The target is chloroplastic pyridoxal reductase (PLR1) from Arabidopsis thaliana.

Target sequence: CSNNTSNITTFKPLKLPLFWPWQKVKMGPLSVSPMGFGTWAWGNQLLWGYQTSMDDQLQQAFELALENGINLFDTADSYGTGRLNGQSERLLGKFIKESQGLKGKQNEVVVATKFAAYPWRLTSGQFVNACRASLDRLQIDQLGIGQLHWSTASYAPLQELVLWDGLVQMYEKGLVRAVGVSNYGPQQLVKIHDYLKTRGVPLCSAQVQFSLLSMGKEQLEIKSICDELGIRLISYSPLGLGMLTGKYSSSKLPTGPRSLLFRQILPGLEPLLLALSEIAKKRGKTMPQVAINWCICKGTVPIPGIKSVRHVEDNLGALGWKLTNDEQLQLEYAAKESPKSMIQNIFQTR

Starting minibinder sequence: MKIRVEIRVESDDPEVLRYIALLIKWLVEEISKKYGVKVEVEIEERDGELRIRVEIEGDNPEALEKALQELLFRIMYLALELGAEVEIRIERE

Predicted complex (target, then binder):
């Protein structure tokens, strides 16, 4: 058995946490780690290759995140495909319940889930029942954050008011500690904030695609509104579905449907990928760590996905340090020179 | 010029499939307007599967590629958000 003891014997400092408790960020009444993890790959068979045989590794990855101070986990009632509908929430609930490190302290995990704005959810009571179904799948009594998954303003504005009322009721009934939204654009974000405020419900979080590949004028406007109104921005797809990892090239594409997006976007990303690589080398970090750290430096809470223990180990290395202002500007310039960027979710409003 | 896109979407919930079909119809109309391209869509539902055929046609190759890029991104995120399996095939002429 080969031990890497020479590295151990030359490394003598105290083991320090990846981040200190005062580096946690506020989301309304919640104190969350500066990075969370998303669970959208849990139960997605074709796009992400999920199989139930992976559950033990996913559980180990979850435990690793907890051991390193992560307390924010984002899921949704729509995650899981085919027979695995709802599987993401069920797995997260199982892992929380079975965790020995959380025994008696399960409430210290901030579970954020999302309730799909399906057209058959036409009353606030139906929306509240969606929350209760999520709590049942998660096997917990209260969510950290209950989120409306997308706005219906573009095609069913009257439904949206019903869904907003549902969020108010979830909060008033104590089913959620905090309320948030996902995929809200600048105009609709202000509207829901004001609606909830008049009903005594703070809007604590907004979740959008935000990364070095998704920082255009609209996304920056959303960030600015969040800062002004005291809303914490959660960044999804902080690695651009893997485009910012350095793992892929025009001759080395991912399998499955992502290859189509990568073929179209990746050739134009060379300046950004080079800047990421250069900064990663200079800092002794990986390209994913630099990209995620950038999101943290912008004041957002990124939620990269959990797919394996190795991926979680790497992503945790985004914590405990900060890009300099010059490094951030270098990355932002390289991103703006890219002829291609990520396109927003179909559900993101104006 | 023409680009043909065949999309297969699978879900155990037929209401989710019908919702996806409506969203794709809405999406193709928005793409047609945004890029000034002609878009035709045919949607078939069968046994837990949608088969969607989209034809994008126009005189400007750059507009056609931007329209295709937007269609692909939005369908990908739609499938992720709604927990649907998706396969996509593209043919260029």
């Amino acid at each position: 058995c080969s031990n890497n003891t020479s590295n151990i014997t030359t490394f003598k400092p105290l083991k320090l946490p990846l981040f200190w408790p005062w580096q946690k960020v506020k989301m309304g009444p919640l104190s969350v780690s500066p990075m969370g993890f998303g669970t959208w790959a849990w139960g997605n068979q074709l796009l992400w290759g999920y199989q139930t045989s992976m559950d033990d590794q996913l559980q180990q990855a979850f435990e690793l995140a907890l051991e390193n101070g992560i307390n924010l986990f984002d899921t949704a009632d729509s995650y899981g495909t085919g027979r695995l509908n709802g599987q993401s929430e069920r797995l997260l609930g199982k892992f929380i319940k079975e965790s020995q490190g959380l025994k008696g302290k399960q409430n210290e995990v901030v579970v954020a889930t999302k309730f799909a704005a399906y057209p058959w959810r036409l009353t606030s009571g139906q929306f509240v029942n969606a929350c209760r179904a999520s709590l049942d799948r998660l096997q917990i009594d209260q969510l950290g954050i209950g989120q409306l998954h997308w706005s219906t303003a573009s095609y069913a504005p009257l439904q949206e008011l019903v869904l907003w009322d549902g969020l108010v009721q979830m909060y008033e009934k104590g089913l959620v500690r905090a309320v948030g939204v996902s995929n809200y654009g600048p105009q609709q974000l202000v509207k829901i904030h004001d609606y909830l405020k008049t009903r005594g419900v703070p809007l604590c979080s907004a979740q959008v695609q935000f990364s070095l590949l998704s920082m255009g004028k609209e996304q920056l406007e959303i960030k600015s509104i969040c800062d002004e109104l005291g809303i914490r921005l959660i960044s999804y797809s902080p690695l651009g579905l893997g485009m910012l990892t350095g793992k892929y090239s025009s001759s080395k594409l991912p399998t499955g449907p992502r290859s189509l997006l990568f073929r179209q976007i990746l050739p134009g990303l060379e300046p950004l990928l080079l800047a990421l690589s250069e900064i990663a080398k200079k800092r002794g970090k990986t390209m994913p760590q630099v990209a995620i750290n950038w999101c943290i430096c912008k004041g957002t809470v990124p939620i990269p996905g959990i797919k394996s223990v190795r991926h979680v180990e790497d992503n945790l290395g985004a914590l405990g340090w900060k890009l300099t202002n010059d490094e951030q500007l270098q990355l932002e310039y390289a991103a703006k020179e890219s002829p291609k960027s990520m396109i927003q979710n179909i559900f993101q409003t104006r | 010029m023409k680009i043909r896109v065949e999309i297969r979407v699978e879900s155990d919930d037929p209401e989710v499939l019908r919702y996806i079909a409506l969203l794709i119809k809405w999406l193709v109309e928005e793409i047609s307007k945004k890029y000034g391209v002609k878009v035709e869509v045919e949607i078939e539902e069968r046994d837990g599967e949608l088969r969607i055929r989209v034809e994008i046609e126009g005189d400007n190759p750059e507009a056609l590629e931007k329209a295709l890029q937007e269609l692909l991104f939005r369908i990908m995120y739609l499938a992720l958000e709604l927990g649907a399996e998706v396969e996509i095939r593209i043919e260029r002429e």

All structures and outcomes described here are computed predictions of the binding interface, not measurements.

## Mutant 1: positions 69 and 73

The binder's second helix receives two mutations, Q to E at position 69 and F to Y at position 73. Both original residues touch target I265 and I343, and F73 also meets target L261 and M342.

Compared with the starting design, the predicted binding outcome is a gain, and this mutant becomes the baseline. Binder E69 forms a salt bridge with target K340, while Y73 hydrogen-bonds to target Q209 and the I343 backbone. Either the charge pairing or the added hydroxyl could be responsible.

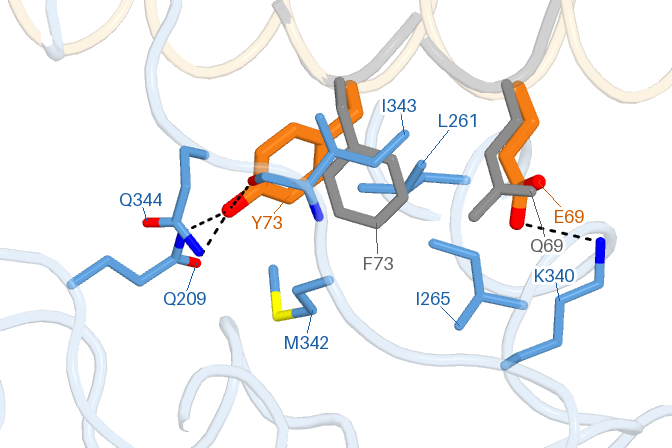
Q to E at position 69 and F to Y at position 73 near target Q209, K340 and I343, with old side chains gray, new ones orange and target residues blue. Only one of the repeated predictions is pictured each time, with dashes for its possible hydrogen bonds; the discussion ignores those that don't recur across predictions.

## Mutant 2: positions 72 and 73

L to M at position 72 alters a residue resting on target L260, and Y to F at position 73 removes the hydrogen-bonding hydroxyl.

The pair is predicted to be slightly harmful to binding and is not kept. Binder M72 still touches target L260, while F73 trades its hydrogen bonds for contact with target I265. The small cost may reflect those bonds or methionine's greater flexibility.

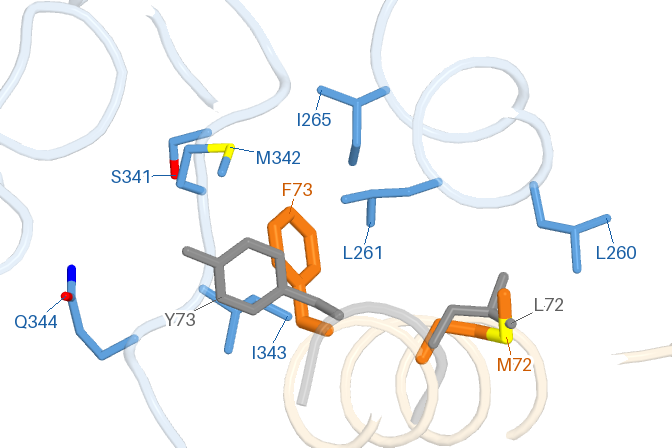
L to M at position 72 and Y to F at position 73, near target L260, L261 and I343.

## Mutant 3: positions 73 and 77

Y to F at position 73 now accompanies Y to F at position 77. Both tyrosines hydrogen-bond to target Q209, and binder Y77 also bonds to target S237.

Predicted affinity goes down, so the baseline stands. The phenylalanines still pack against the target but cannot form those bonds, suggesting that this partly polar site favors at least one hydroxyl.

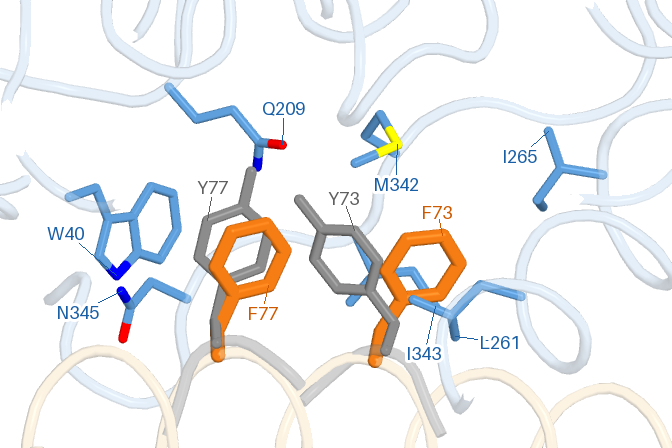
Y to F at positions 73 and 77, near target Q209, M342 and N345.

## Mutant 4: positions 73 and 80

Here Y to F at position 73 is paired with L to R at position 80. Binder Y73 bonds to target Q209, while L80 lies against target W40, L47 and W48.

Binding is expected to increase relative to the baseline, and both mutations carry forward. Binder R80 packs against target W40 and Y236, plausibly because arginine's flat, charged end suits aromatic rings. Binder F73 keeps its hydrophobic neighbors, target L261, M342 and I343, so the hydroxyl appears dispensable here.

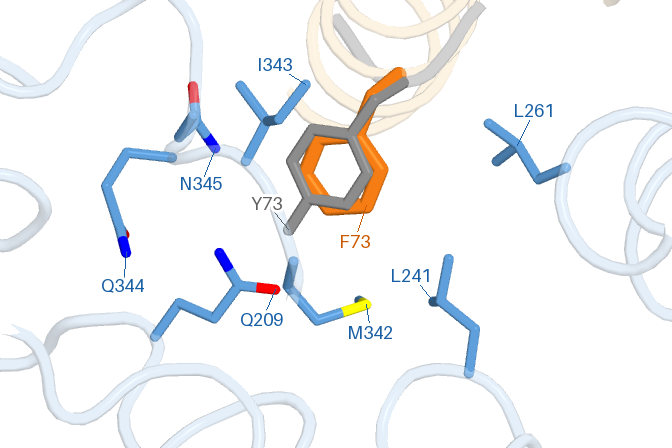
Y to F at position 73, near target Q209, L261, M342 and I343.

## Mutant 5: positions 66 and 80

K to L at position 66 changes a residue with no consistent target contact. R to L at position 80 replaces the arginine beside target W40 and Y236.

This mutant is predicted to bind worse and is set aside. Binder L66 only grazes target K340, and L80 returns to target L47 and W48. The leucine at 66 apparently offers little to offset any cost of losing the arginine.

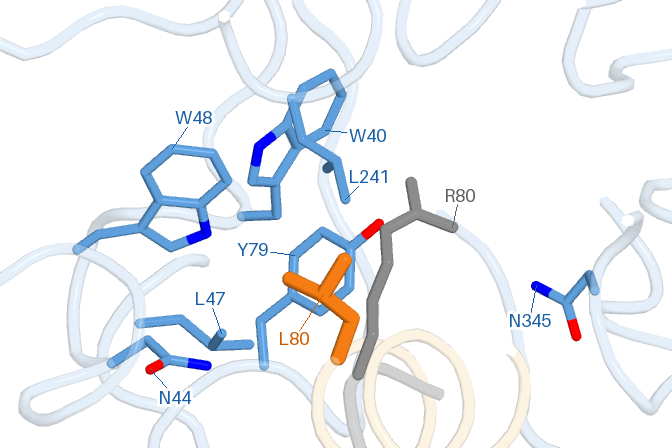
R to L at position 80, near target W40, L47 and W48.

## Mutant 6: positions 80 and 88

R to L at position 80 recurs with I to F at position 88, where the binder's fourth strand touches target L260.

The predicted binding outcome is a wash, leaving the baseline unchanged. Binder L80 meets target W40, L47 and W48, while F88 spans target L260 and P257. The larger ring may compensate for the missing arginine, or both effects may be small.

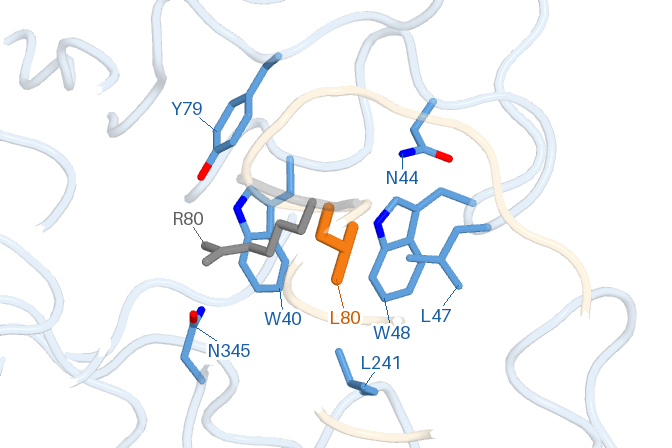
R to L at position 80, shown with target W40, L47, W48 and Y79.

## Mutant 7: positions 80 and 81

R to L at position 80 is joined by E to Q at position 81. The binder's E81 side chain hydrogen-bonds to target H149, N183 and N345.

The combination is computed to harm binding and is dropped. Binder Q81 keeps the bond to target N345 but loses those to H149 and N183. This site probably prefers a charged carboxylate to a neutral amide, although position 80 may share the blame.

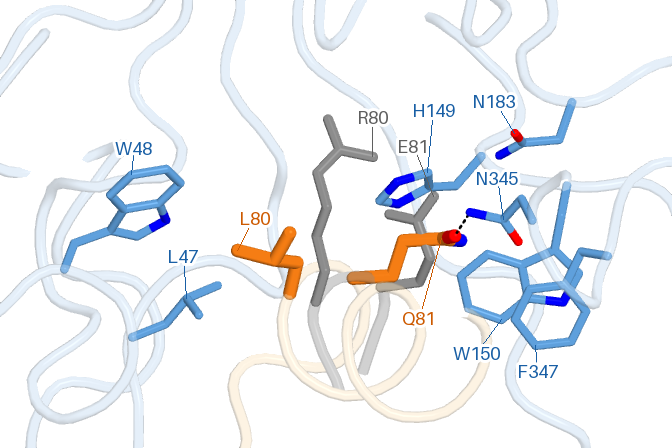
E to Q at position 81 and R to L at position 80, near target L47, H149, N183 and N345.

## Mutant 8: positions 18 and 80

R to E at position 18 reverses a charge on the binder's first helix, at a site without lasting target contact. It comes with R to L at position 80.

Predicted affinity is slightly down, and the baseline stays. Binder E18 finds no partner either, while L80 touches target W40 and L47 but not Y236. The contacts reveal no role for position 18.

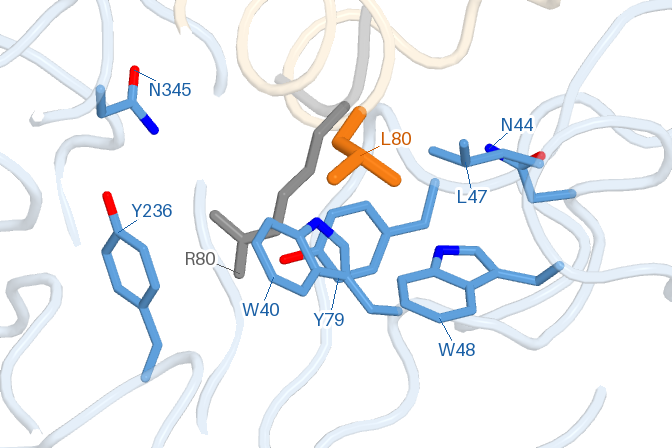
R to L at position 80, near target W40, L47 and Y236.

## Mutant 9: positions 69 and 80

E to M at position 69 accompanies R to L at position 80. Binder E69 lies against target Q264 and I265 and pairs with target K340.

Binding is expected to fall sharply relative to the baseline, which is retained. Binder M69 touches target I265 and I343 but cannot form the salt bridge. Because the other mutants with the same change at 80 fare better, losing the glutamate is the likely main cause.

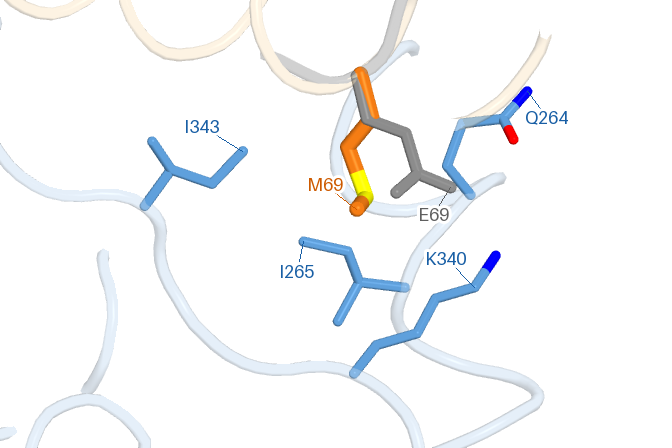
E to M at position 69, near target Q264, I265, K340 and I343.

## Mutant 10: positions 15 and 80

E to R at position 15 changes a first-helix residue resting on target W120. R to I at position 80 replaces the side chain against target W40 and Y236.

This mutant is predicted to bind better and becomes the baseline. Binder R15 stays on target W120, where a cation may suit the electron-rich ring better than an anion. Binder I80 touches only target L47, so added packing does not explain the gain, and neither mutation can take sole credit.

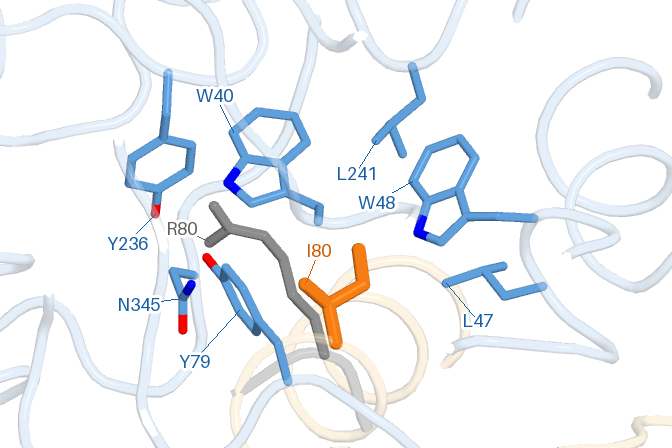
R to I at position 80, near target W40, L47 and Y236.

## Mutant 11: positions 15, 80 and 82

The mutations are R to M at position 15, I to W at position 80 and L to V at position 82. Binder R15 touches target W120, I80 touches target L47, and L82 touches target Y118 and W150.

Against the baseline, the predicted binding outcome is a loss, and none is kept. Binder M15 and V82 retain those partners, while W80 spreads across target W40, L47, W48 and L241. Nearby, binder M76 loses target L47, hinting at crowding, though the lost charge or shorter valine may also matter.

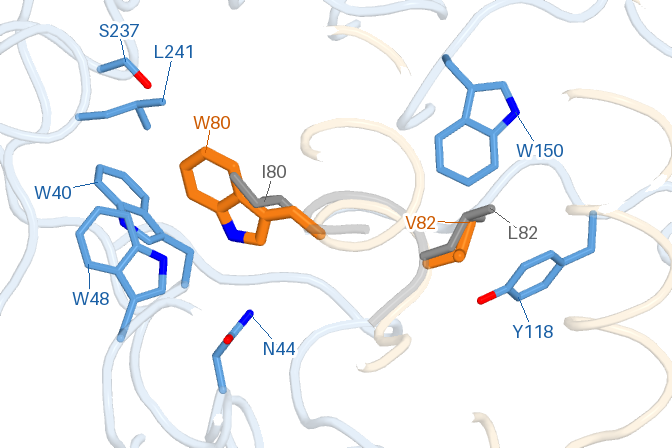
I to W at position 80 and L to V at position 82, near target W40, W48, Y118 and W150.

## Mutant 12: positions 15 and 80

R to E at position 15 and I to W at position 80 alter the residues on target W120 and L47, respectively.

The pair is predicted to be very harmful to binding and is discarded. Binder W80 reaches target P257, R258 and L261. Although binder E15 stays on target W120, its neighbor V16 loses that contact. The bulky ring may shift the binder, with the charge reversal possibly adding to the cost.

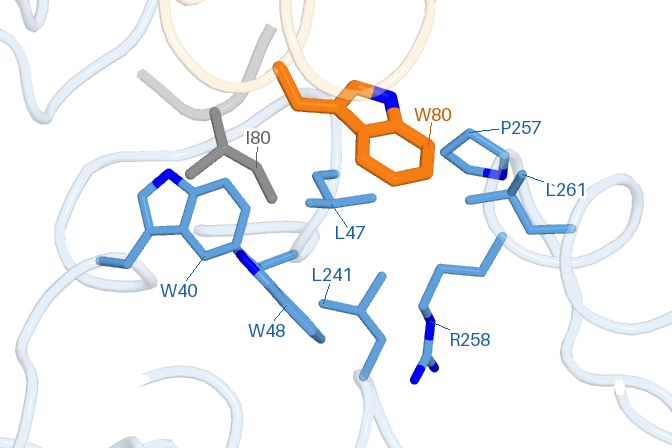
I to W at position 80, near target L47, P257, R258 and L261.

## Mutant 13: positions 15, 77 and 80

R to E at position 15 and I to L at position 80 restore starting residues, alongside Y to W at position 77. Binder Y77 hydrogen-bonds to target Q209 and S237.

Predicted affinity drops steeply, so the baseline holds. Binder E15 and L80 still meet target W120 and L47, but W77 loses the hydrogen bonds and moves toward target I343 and Q344. Tryptophan probably fits this site poorly, though its effect is not isolated.

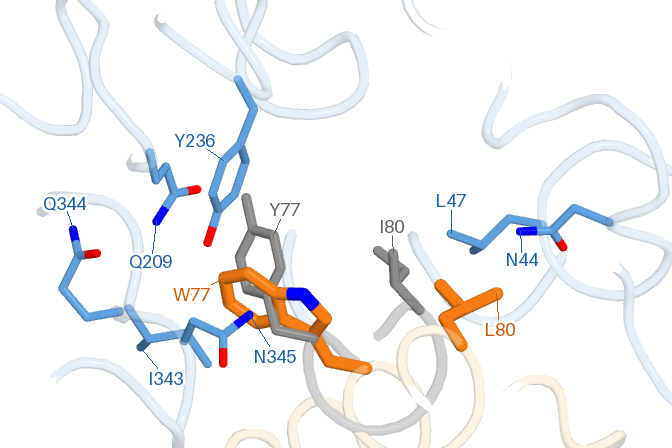
Y to W at position 77 and I to L at position 80, near target L47, Q209, Y236 and I343.

## Mutant 14: positions 15, 78 and 80

R to E at position 15 and I to L at position 80 now accompany L to M at position 78. Binder L78 sits against target I346 and F347.

Binding is expected to decrease, and the baseline is unchanged. Binder M78 keeps target I346 but loses F347, while L80 adds target W40 and W48. Branched leucine may fill the site at 78 better, but the two reversions could also explain the decline.

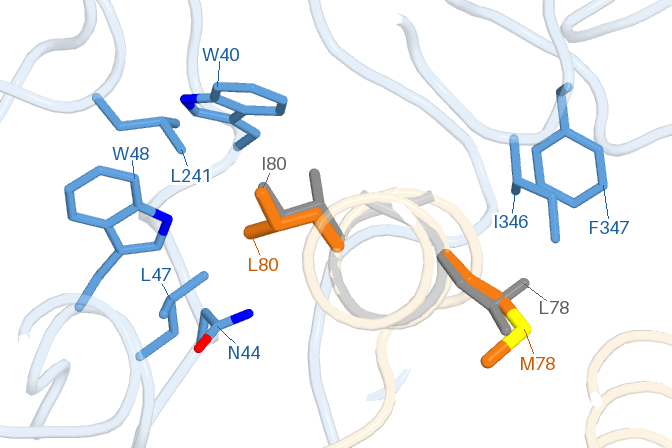
L to M at position 78 and I to L at position 80, near target L47, W48, I346 and F347.

## The resulting design

The best design is mutant 10: MKIRVEIRVESDDPRVLRYIALLIKWLVEEISKKYGVKVEVEIEERDGELRIRVEIEGDNPEALEKALEELLFRIMYLAIELGAEVEIRIERE

It carries E to R at position 15, Q to E at position 69 and L to I at position 80. Its interface is confidently modelled, and its predicted binding is far better than the starting design's.

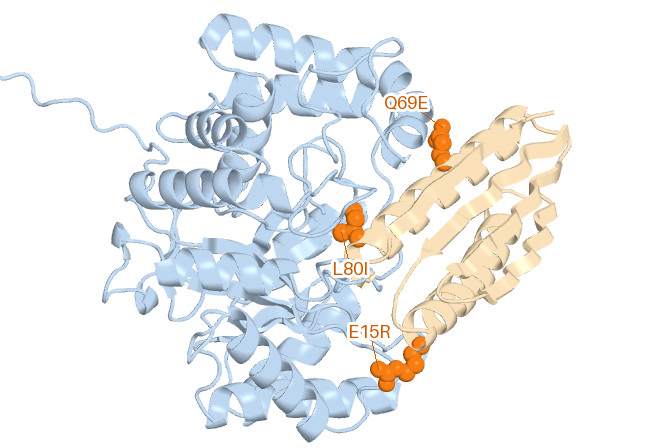
The final complex, with the target pale blue, the binder pale orange and side chains that differ from the start as orange spheres.

## What PLR1 favors

The predictions favor a binder whose second helix carries well-placed polar groups: glutamate at 69 for target K340, tyrosine at 77 for target Q209 and S237, and glutamate at 81 for target H149, N183 and N345. Hydrophobic residues surround them, with an aromatic ring at 73 and leucines at 78 and 82. On the first helix, arginine at 15 against target W120 is favored in combination with isoleucine at 80, a position that also accommodates arginine or leucine.

The predictions disfavor designs that remove the charge at 69 or 81, replace tyrosine at 77, or put tryptophan at 80, even though that larger side chain touches more of the target. Because every mutant combines mutations, these preferences for individual positions remain inferences.